# Shaping a minibinder against an Mrr-like domain

Our target is a restriction system protein with an Mrr-like N-terminal domain, from unclassified Bacillota. The site is mostly helical, with adjoining loops and short stretches of strand.

Target sequence: MPIPKYQEMMLPLLRYLSDGEKHTTKELYCYLSIFFNLTEEEVKQKMLNRNHGIFYDRLGWAKLYLQKAKLIESVARSTLKITSRGKEVLEDINLSELSPSFLVQFPEFELFLRKATR

Starting minibinder, 74 residues: NLTPEQQIIKNLFEEYKEAYRDMTGEDDEEIVRREALSSYVYGIDEAIDDFYELGFIDEEKHKKALEALKKLAQ

Co-folded model of the target and the binder:
């Protein structure tokens, strides 16, 4: 199974945090590798001459986007928790995927994109 | 002095570097910088595509940013 793109990871990541408790990034890494049915080799797959894997990188971007949209927050190094806004997003039972186009409705995410392209 | 395209890449690299630090718990700045550099091509190009598709950069800037990223990856 191909390694998911970070856009595909955002909704499952948010759902994992839906209990409102603190969770580590290691817990997220382990959960999502199982959620996407990744093999041990796919989890270890690396860019040539690099120390960490493609899956790890893409999870980092998924986390970054969710944080910029204020759907999750860091409560300590490598420790995340869902926000009230994130819980409200999950109340939409018809939501099948989060996308950057969905996230731009949030002013903080739009500002991140404007600053990044400035 | 950076071109506008190089500035976009630098901004995204700094954001990814912080995400990497948070994902790994690594505090050594040189290790964070080195490991983040090894990965920014895969994430930065996808973010640049998002910017274009959402209308934050035009087609010319999109092409220039991807080309600048390729040169840095060499």

Every structure and outcome here is computed, and none has been checked by experiment. We compare each variant with the current lead, the best design so far.

## 1. Thr24→Ser/Glu35→His

In the binder's first helix, Thr24 rests on target Tyr56; in its second, Glu35 grazes target Asn51. On the matter of this pair, predicted binding improves, giving us a new lead. Ser24 makes little contact, while His35 packs against target Asn51 and His52 and hydrogen-bonds to Asp57. Those contacts may help, but we cannot separate the two mutations.

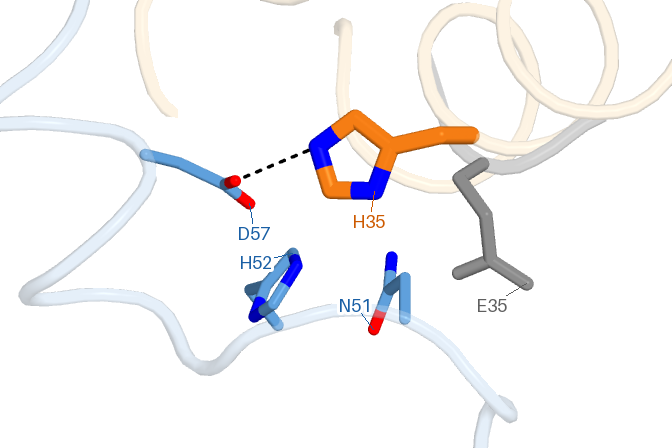
Glu35→His beside target Asn51, His52 and Asp57, with the old side chain gray, the new one orange and target residues blue. Only one of the repeated predictions is pictured each time, with dashes for its possible hydrogen bonds; the description keeps to bonds found in a majority of the models.

## 2. Met23→Val/Asp50→Gln

Binder Met23, in helix one, nestles among target Thr25, Tyr56, Leu59, Gly60 and Lys63. Binder Asp50, in helix three, hydrogen-bonds to target Tyr6, Gln7 and Tyr65. Here's what these mutations do: they sharply lower predicted affinity. No reliable bound arrangement emerges, so we have no new contacts to interpret.

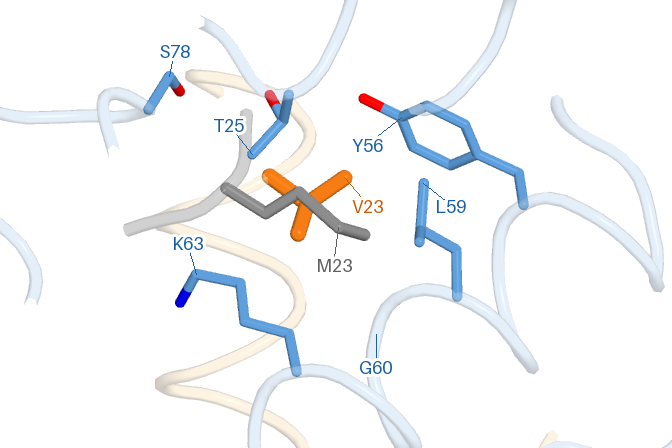
Met23→Val with target Thr25, Tyr56, Leu59, Gly60 and Lys63.

## 3. Glu15→Gln/Glu46→Leu

Binder Glu15, in helix one, forms a salt bridge with target Lys68; binder Glu46, in helix three, lies against target Lys5 and Tyr6. The short version: predicted binding is much worse. Gln15 reaches Lys68 with only a hydrogen bond, and Leu46 keeps only Tyr6. Removing negative charges beside two lysines may be the cost.

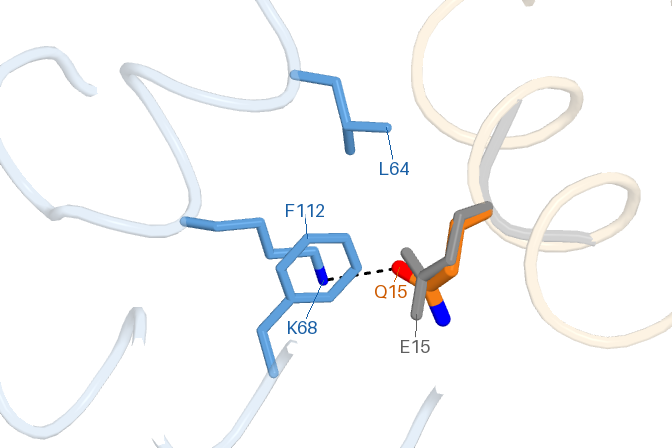
Glu15→Gln with target Leu64, Lys68 and Phe112.

## 4. Met23→Leu/Asp50→Trp

We return to binder Met23, beside target Thr25, and Asp50, bonded to Tyr6, Gln7 and Tyr65. In the models, this pair appears neutral, so the current lead stays. Leu23 still touches target Thr25, Leu59 and Lys63. Trp50 keeps the Tyr6 bond and spreads over target Gln7 and Ser99 through Ser101, perhaps replacing lost hydrogen bonds with packing.

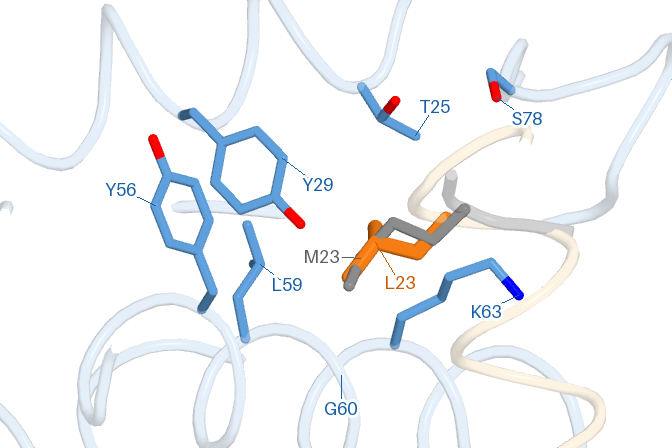
Met23→Leu with target Thr25, Leu59 and Lys63.

## 5. Tyr42→Asp

Binder Tyr42, in the loop before helix three, leans on target Ile54. Flagging this mutation: it is predicted to bind more tightly than the current lead, and we keep it. Asp42 touches target Met47 and forms a salt bridge with Arg58. A carboxylate probably suits this arginine-bearing patch better than an aromatic ring.

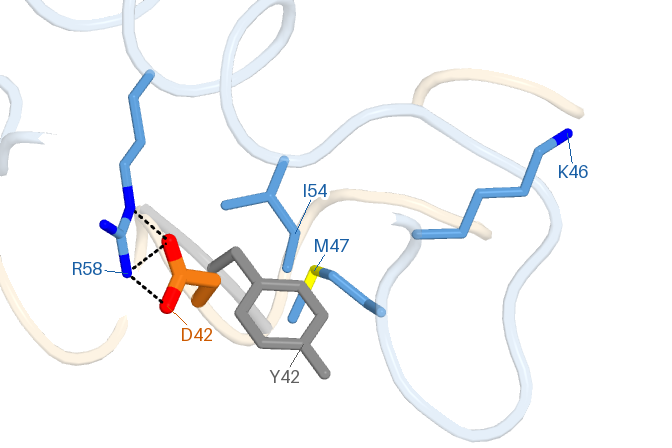
Tyr42→Asp with target Met47, Ile54 and Arg58.

## 6. Tyr40→Phe/Phe51→Leu

Binder Tyr40, in helix two, has no lasting target contact; Phe51, in helix three, meets target Leu113, Ala116 and Thr117. In our computational screen, the pair is predicted to strengthen binding, and both carry forward. Phe40 and binder Ala47 now pack against target Trp61, while Leu51 retains Leu113 and Thr117. The hydrophobic surfaces may fit more closely, though either mutation could be responsible.

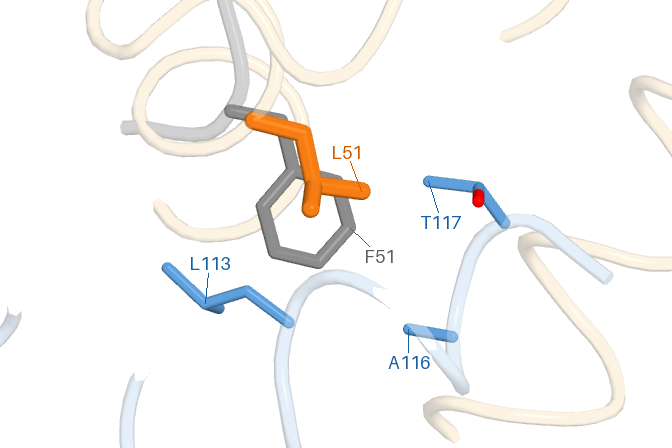
Phe51→Leu with target Leu113, Ala116 and Thr117.

## 7. Glu46→Trp/Leu51→Phe

Binder Glu46 touches target Tyr6, and Leu51 touches target Leu113 and Thr117. On the matter of these two, predicted binding suffers badly. Yet Trp46 reaches target Lys5, Tyr6 and Arg58, and Phe51 regains Ala116. The added contacts don't explain the drop; lost charge or excess bulk might.

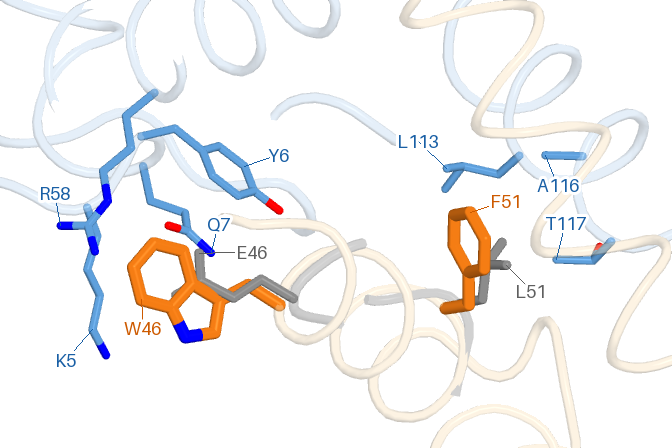
Glu46→Trp/Leu51→Phe with target Lys5, Tyr6, Arg58, Leu113, Ala116 and Thr117.

## 8. His35→Glu/Ile44→Ala

Binder His35 rests on target Asn51, and Ile44, in helix three, on target Trp61. Here's what this variant does: it raises predicted affinity and becomes the lead. Glu35 hydrogen-bonds to Asn51, and Ala44 still touches Trp61. Binder Tyr16 and Phe40 gain contacts, although Asp42 loses its Arg58 bridge. Perhaps alanine lets its neighbors settle closer. Position 35 has now changed in both directions within favored pairs, so its preference remains open.

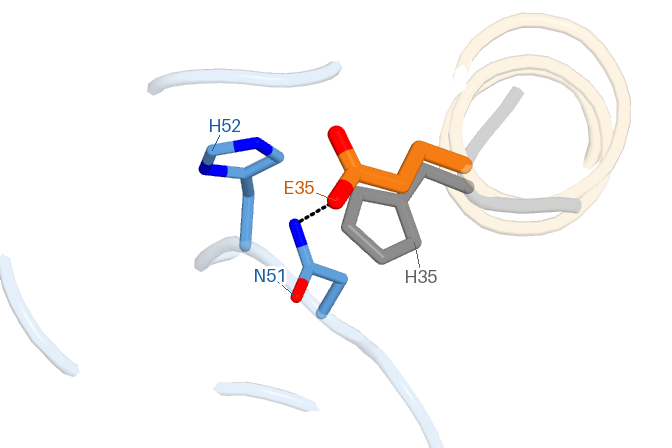
His35→Glu with target Asn51 and His52.

## 9. Met23→His/Ser38→Glu

Binder Met23 sits between target Thr25, Tyr56 and Lys63, while Ser38, in helix two, skims the target loop around Arg50. The short version: no change in binding is expected, and the lead stands. His23 packs less widely but hydrogen-bonds to target Gln67, and Glu38 engages Arg50 and Asn51. Gains and losses may cancel.

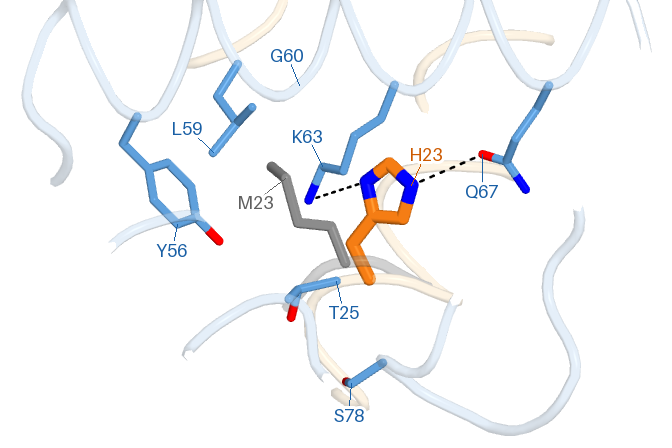
Met23→His with target Thr25, Tyr56, Lys63 and Gln67.

## 10. Glu15→Thr/Tyr16→Arg

Binder Glu15 pairs with target Lys68. Its neighbor Tyr16 covers target Gly60, Trp61 and Leu64 and bonds to the Asp57 backbone. In the models, this variant appears to compromise predicted binding severely. Thr15 loses Lys68, and Arg16 keeps only Asp57 and Trp61. Both the missing salt bridge and the reduced packing are plausible causes.

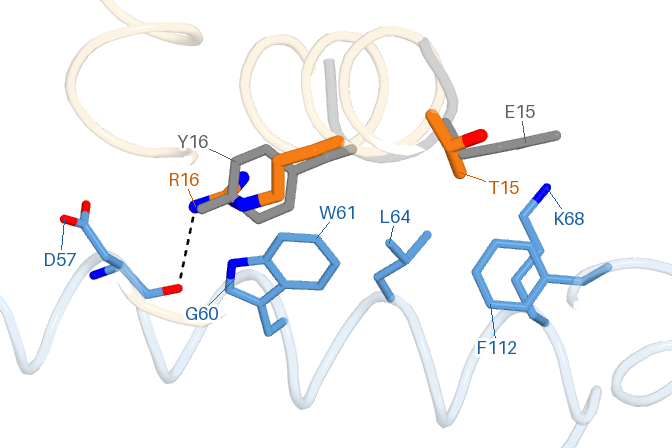
Glu15→Thr/Tyr16→Arg with target Asp57, Gly60, Trp61, Leu64 and Lys68.

## 11. Tyr16→Thr/Glu46→Met

Binder Tyr16 lies across target Gly60, Trp61 and Leu64, and Glu46 meets target Lys5 and Tyr6. Flagging this pair: it is predicted to bind more loosely than the current lead. Thr16 scarcely reaches Trp61, while Met46 keeps its packing but loses a backbone hydrogen bond with Tyr6. Threonine may be too short, and position 46 again lacks its charge.

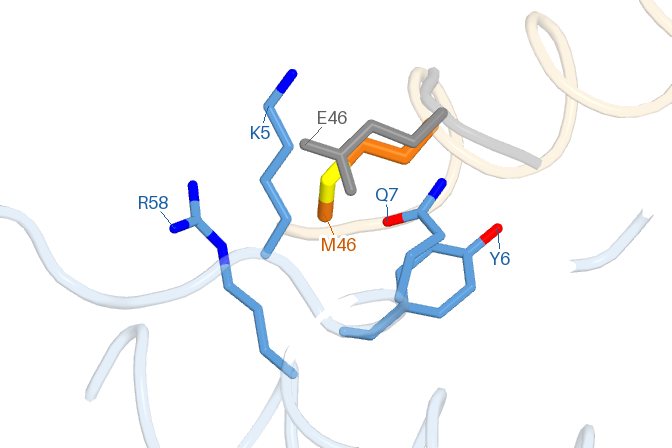
Glu46→Met with target Lys5 and Tyr6.

## 12. Phe56→His

Binder Phe56, in the loop after helix three, contacts target Val104, Glu110, Leu113 and Arg114. Our screen predicts unchanged binding, so phenylalanine stays. His56 gives up Val104 but hydrogen-bonds to Glu110, apparently an even exchange on this partly polar surface.

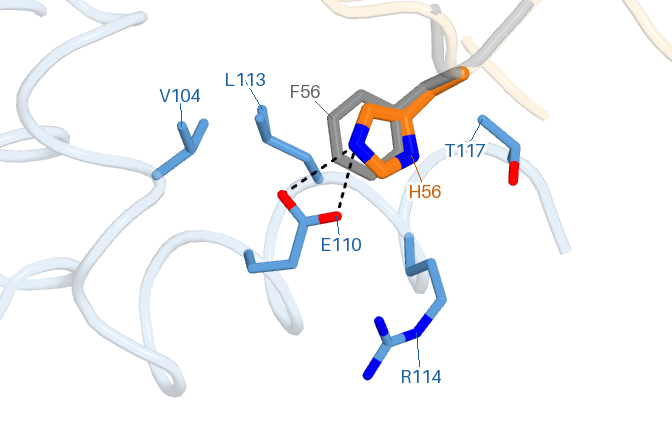
Phe56→His with target Val104, Glu110, Leu113 and Arg114.

## 13. Phe40→Pro/Asp50→Glu

Binder Phe40 packs against target Trp61, and Asp50 hydrogen-bonds to target Tyr6 and Tyr65. On the matter of this pair, predicted binding falls steeply. Pro40 largely loses Trp61, and Glu50 only rests on target Pro100. Proline may distort helix two, and glutamate's extra length may misplace the carboxylate.

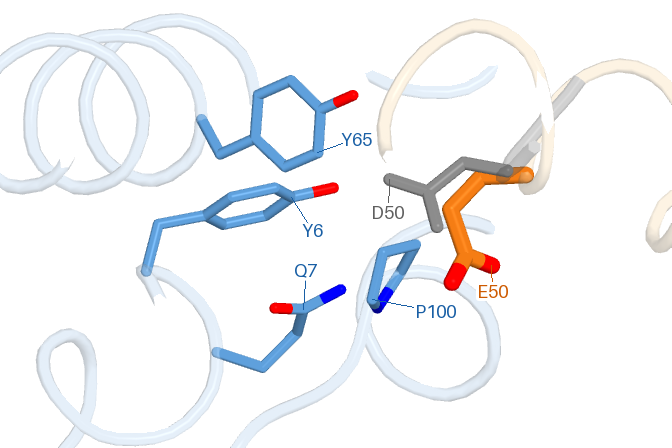
Asp50→Glu with target Tyr6, Tyr65 and Pro100.

## 14. Leu54→Met/Phe56→Leu

Binder Leu54, in helix three, covers target Pro100 and Ser101, while Phe56 spans target Val104, Glu110, Leu113 and Arg114. Here's what these mutations do: they leave predicted affinity about level, and neither is kept. Leu56 retains only Leu113 and Arg114, but Met54 picks up Val104, possibly compensating.

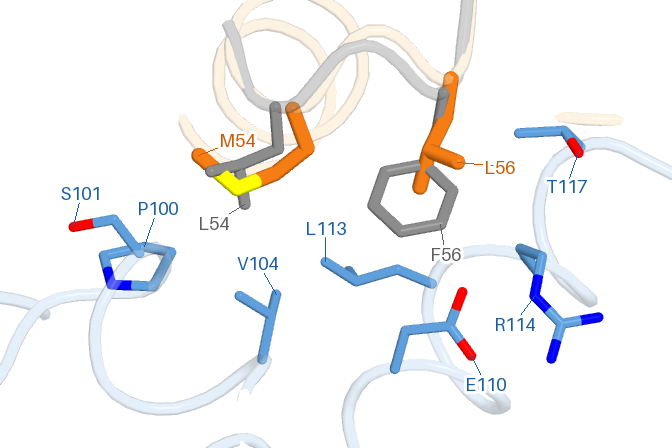
Leu54→Met/Phe56→Leu with target Pro100, Ser101, Val104, Leu113 and Arg114.

## 15. Asp22→Phe/Leu51→Tyr

Binder Asp22, in helix one, forms a salt bridge with target Lys63 and hydrogen-bonds to Ser74 and Ser78. Binder Leu51 meets target Leu113, Ala116 and Thr117. The short version: binding is predicted to be far weaker. Phe22 merely packs against Lys63 and Ser74, keeping a backbone bond to Ser78, while Tyr51 has leucine's partners. The lost polar bonds may matter, as may another ring at 51.

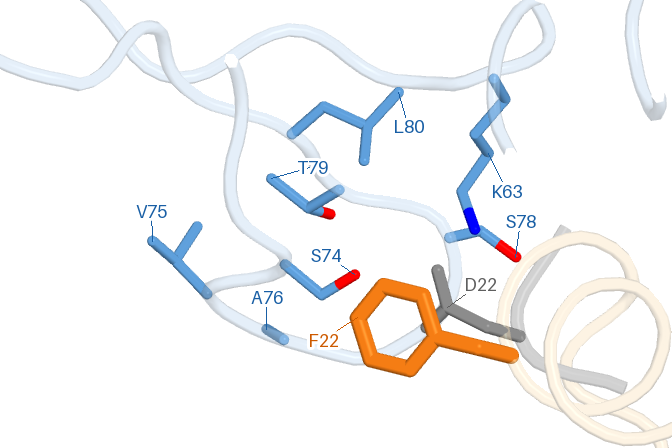
Asp22→Phe with target Lys63, Ser74 and Ser78.

## 16. Ala19→Phe/Tyr20→Met

In helix one, binder Ala19 touches target Leu64, and Tyr20 hydrogen-bonds to target His52. The modelled effect appears neutral, leaving the lead in place. Phe19 adds target Lys63 and Gln67, but Met20 finds no stable partner and binder Tyr16 sheds several contacts. The new packing may just offset these losses.

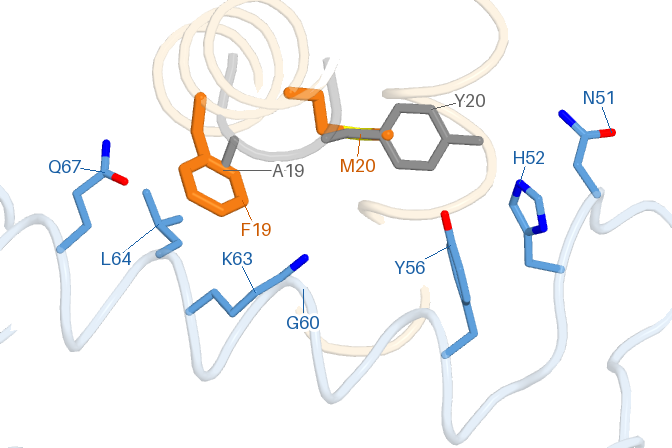
Ala19→Phe/Tyr20→Met with target His52, Lys63, Leu64 and Gln67.

## 17. Asn11→Tyr/Phe56→His

Binder Asn11, in helix one, hydrogen-bonds to the target backbone at Lys115, Ala116 and Arg118, while Phe56 spans target Val104, Glu110, Leu113 and Arg114. Flagging this variant: its predicted binding is indistinguishable from the current lead's, so we leave it. Tyr11 bonds to the target Phe112 backbone and packs against Phe112, Lys115 and Ala116, and His56 again bonds to Glu110. Both look like even trades.

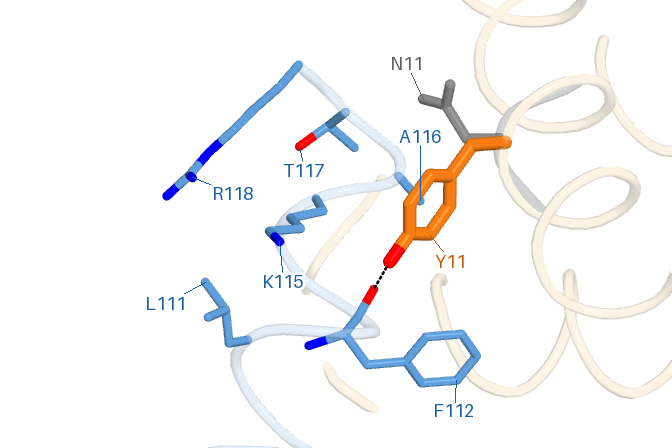
Asn11→Tyr with target Phe112, Lys115, Ala116 and Arg118.

## What this target wants

The best design is variant 8, which carries Thr24→Ser/Tyr40→Phe/Tyr42→Asp/Ile44→Ala/Phe51→Leu, with position 35 back at glutamate. It has a confidently modelled interface and is predicted to bind far better than the start.

Final sequence: NLTPEQQIIKNLFEEYKEAYRDMSGEDDEEIVRREALSSFVDGADEAIDDLYELGFIDEEKHKKALEALKKLAQ

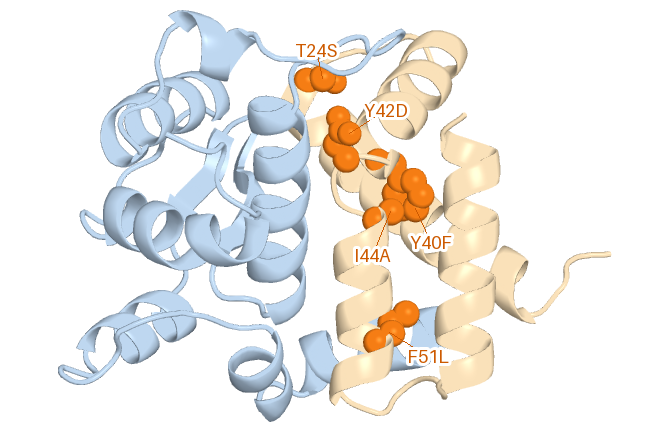
The final complex, with the target pale blue, the binder pale orange and side chains that differ from the start as orange spheres.

The predictions favor surrounding target Trp61 with binder Tyr16, Phe40 and small alanines at 44 and 47, and placing Leu51 against target Leu113, Ala116 and Thr117. Around that hydrophobic center they favor acidic side chains: Glu15 for target Lys68, Asp22 for Lys63, and Glu46 beside Lys5 and Tyr6. Asp42 is the only gain traced to a single mutation. It ends up paired with target Arg50 rather than Arg58, despite lying near the like charge of Asp57.

Binder Met23 and Asp50 make extensive contacts, although leucine or histidine at 23 and tryptophan at 50 are tolerated in the pairs tried. Position 56 accepts histidine, and 11, 19, 20, 38 and 54 also appear to allow some variation.

The predictions disfavor removing the charge at binder positions 15, 22 or 46, replacing Tyr16 with arginine or threonine, and putting a ring at 51. Variants with Val23, Pro40, Gln50 or Glu50 also fare poorly. Each of these warnings comes from paired mutations, so the blame on any one residue remains an inference.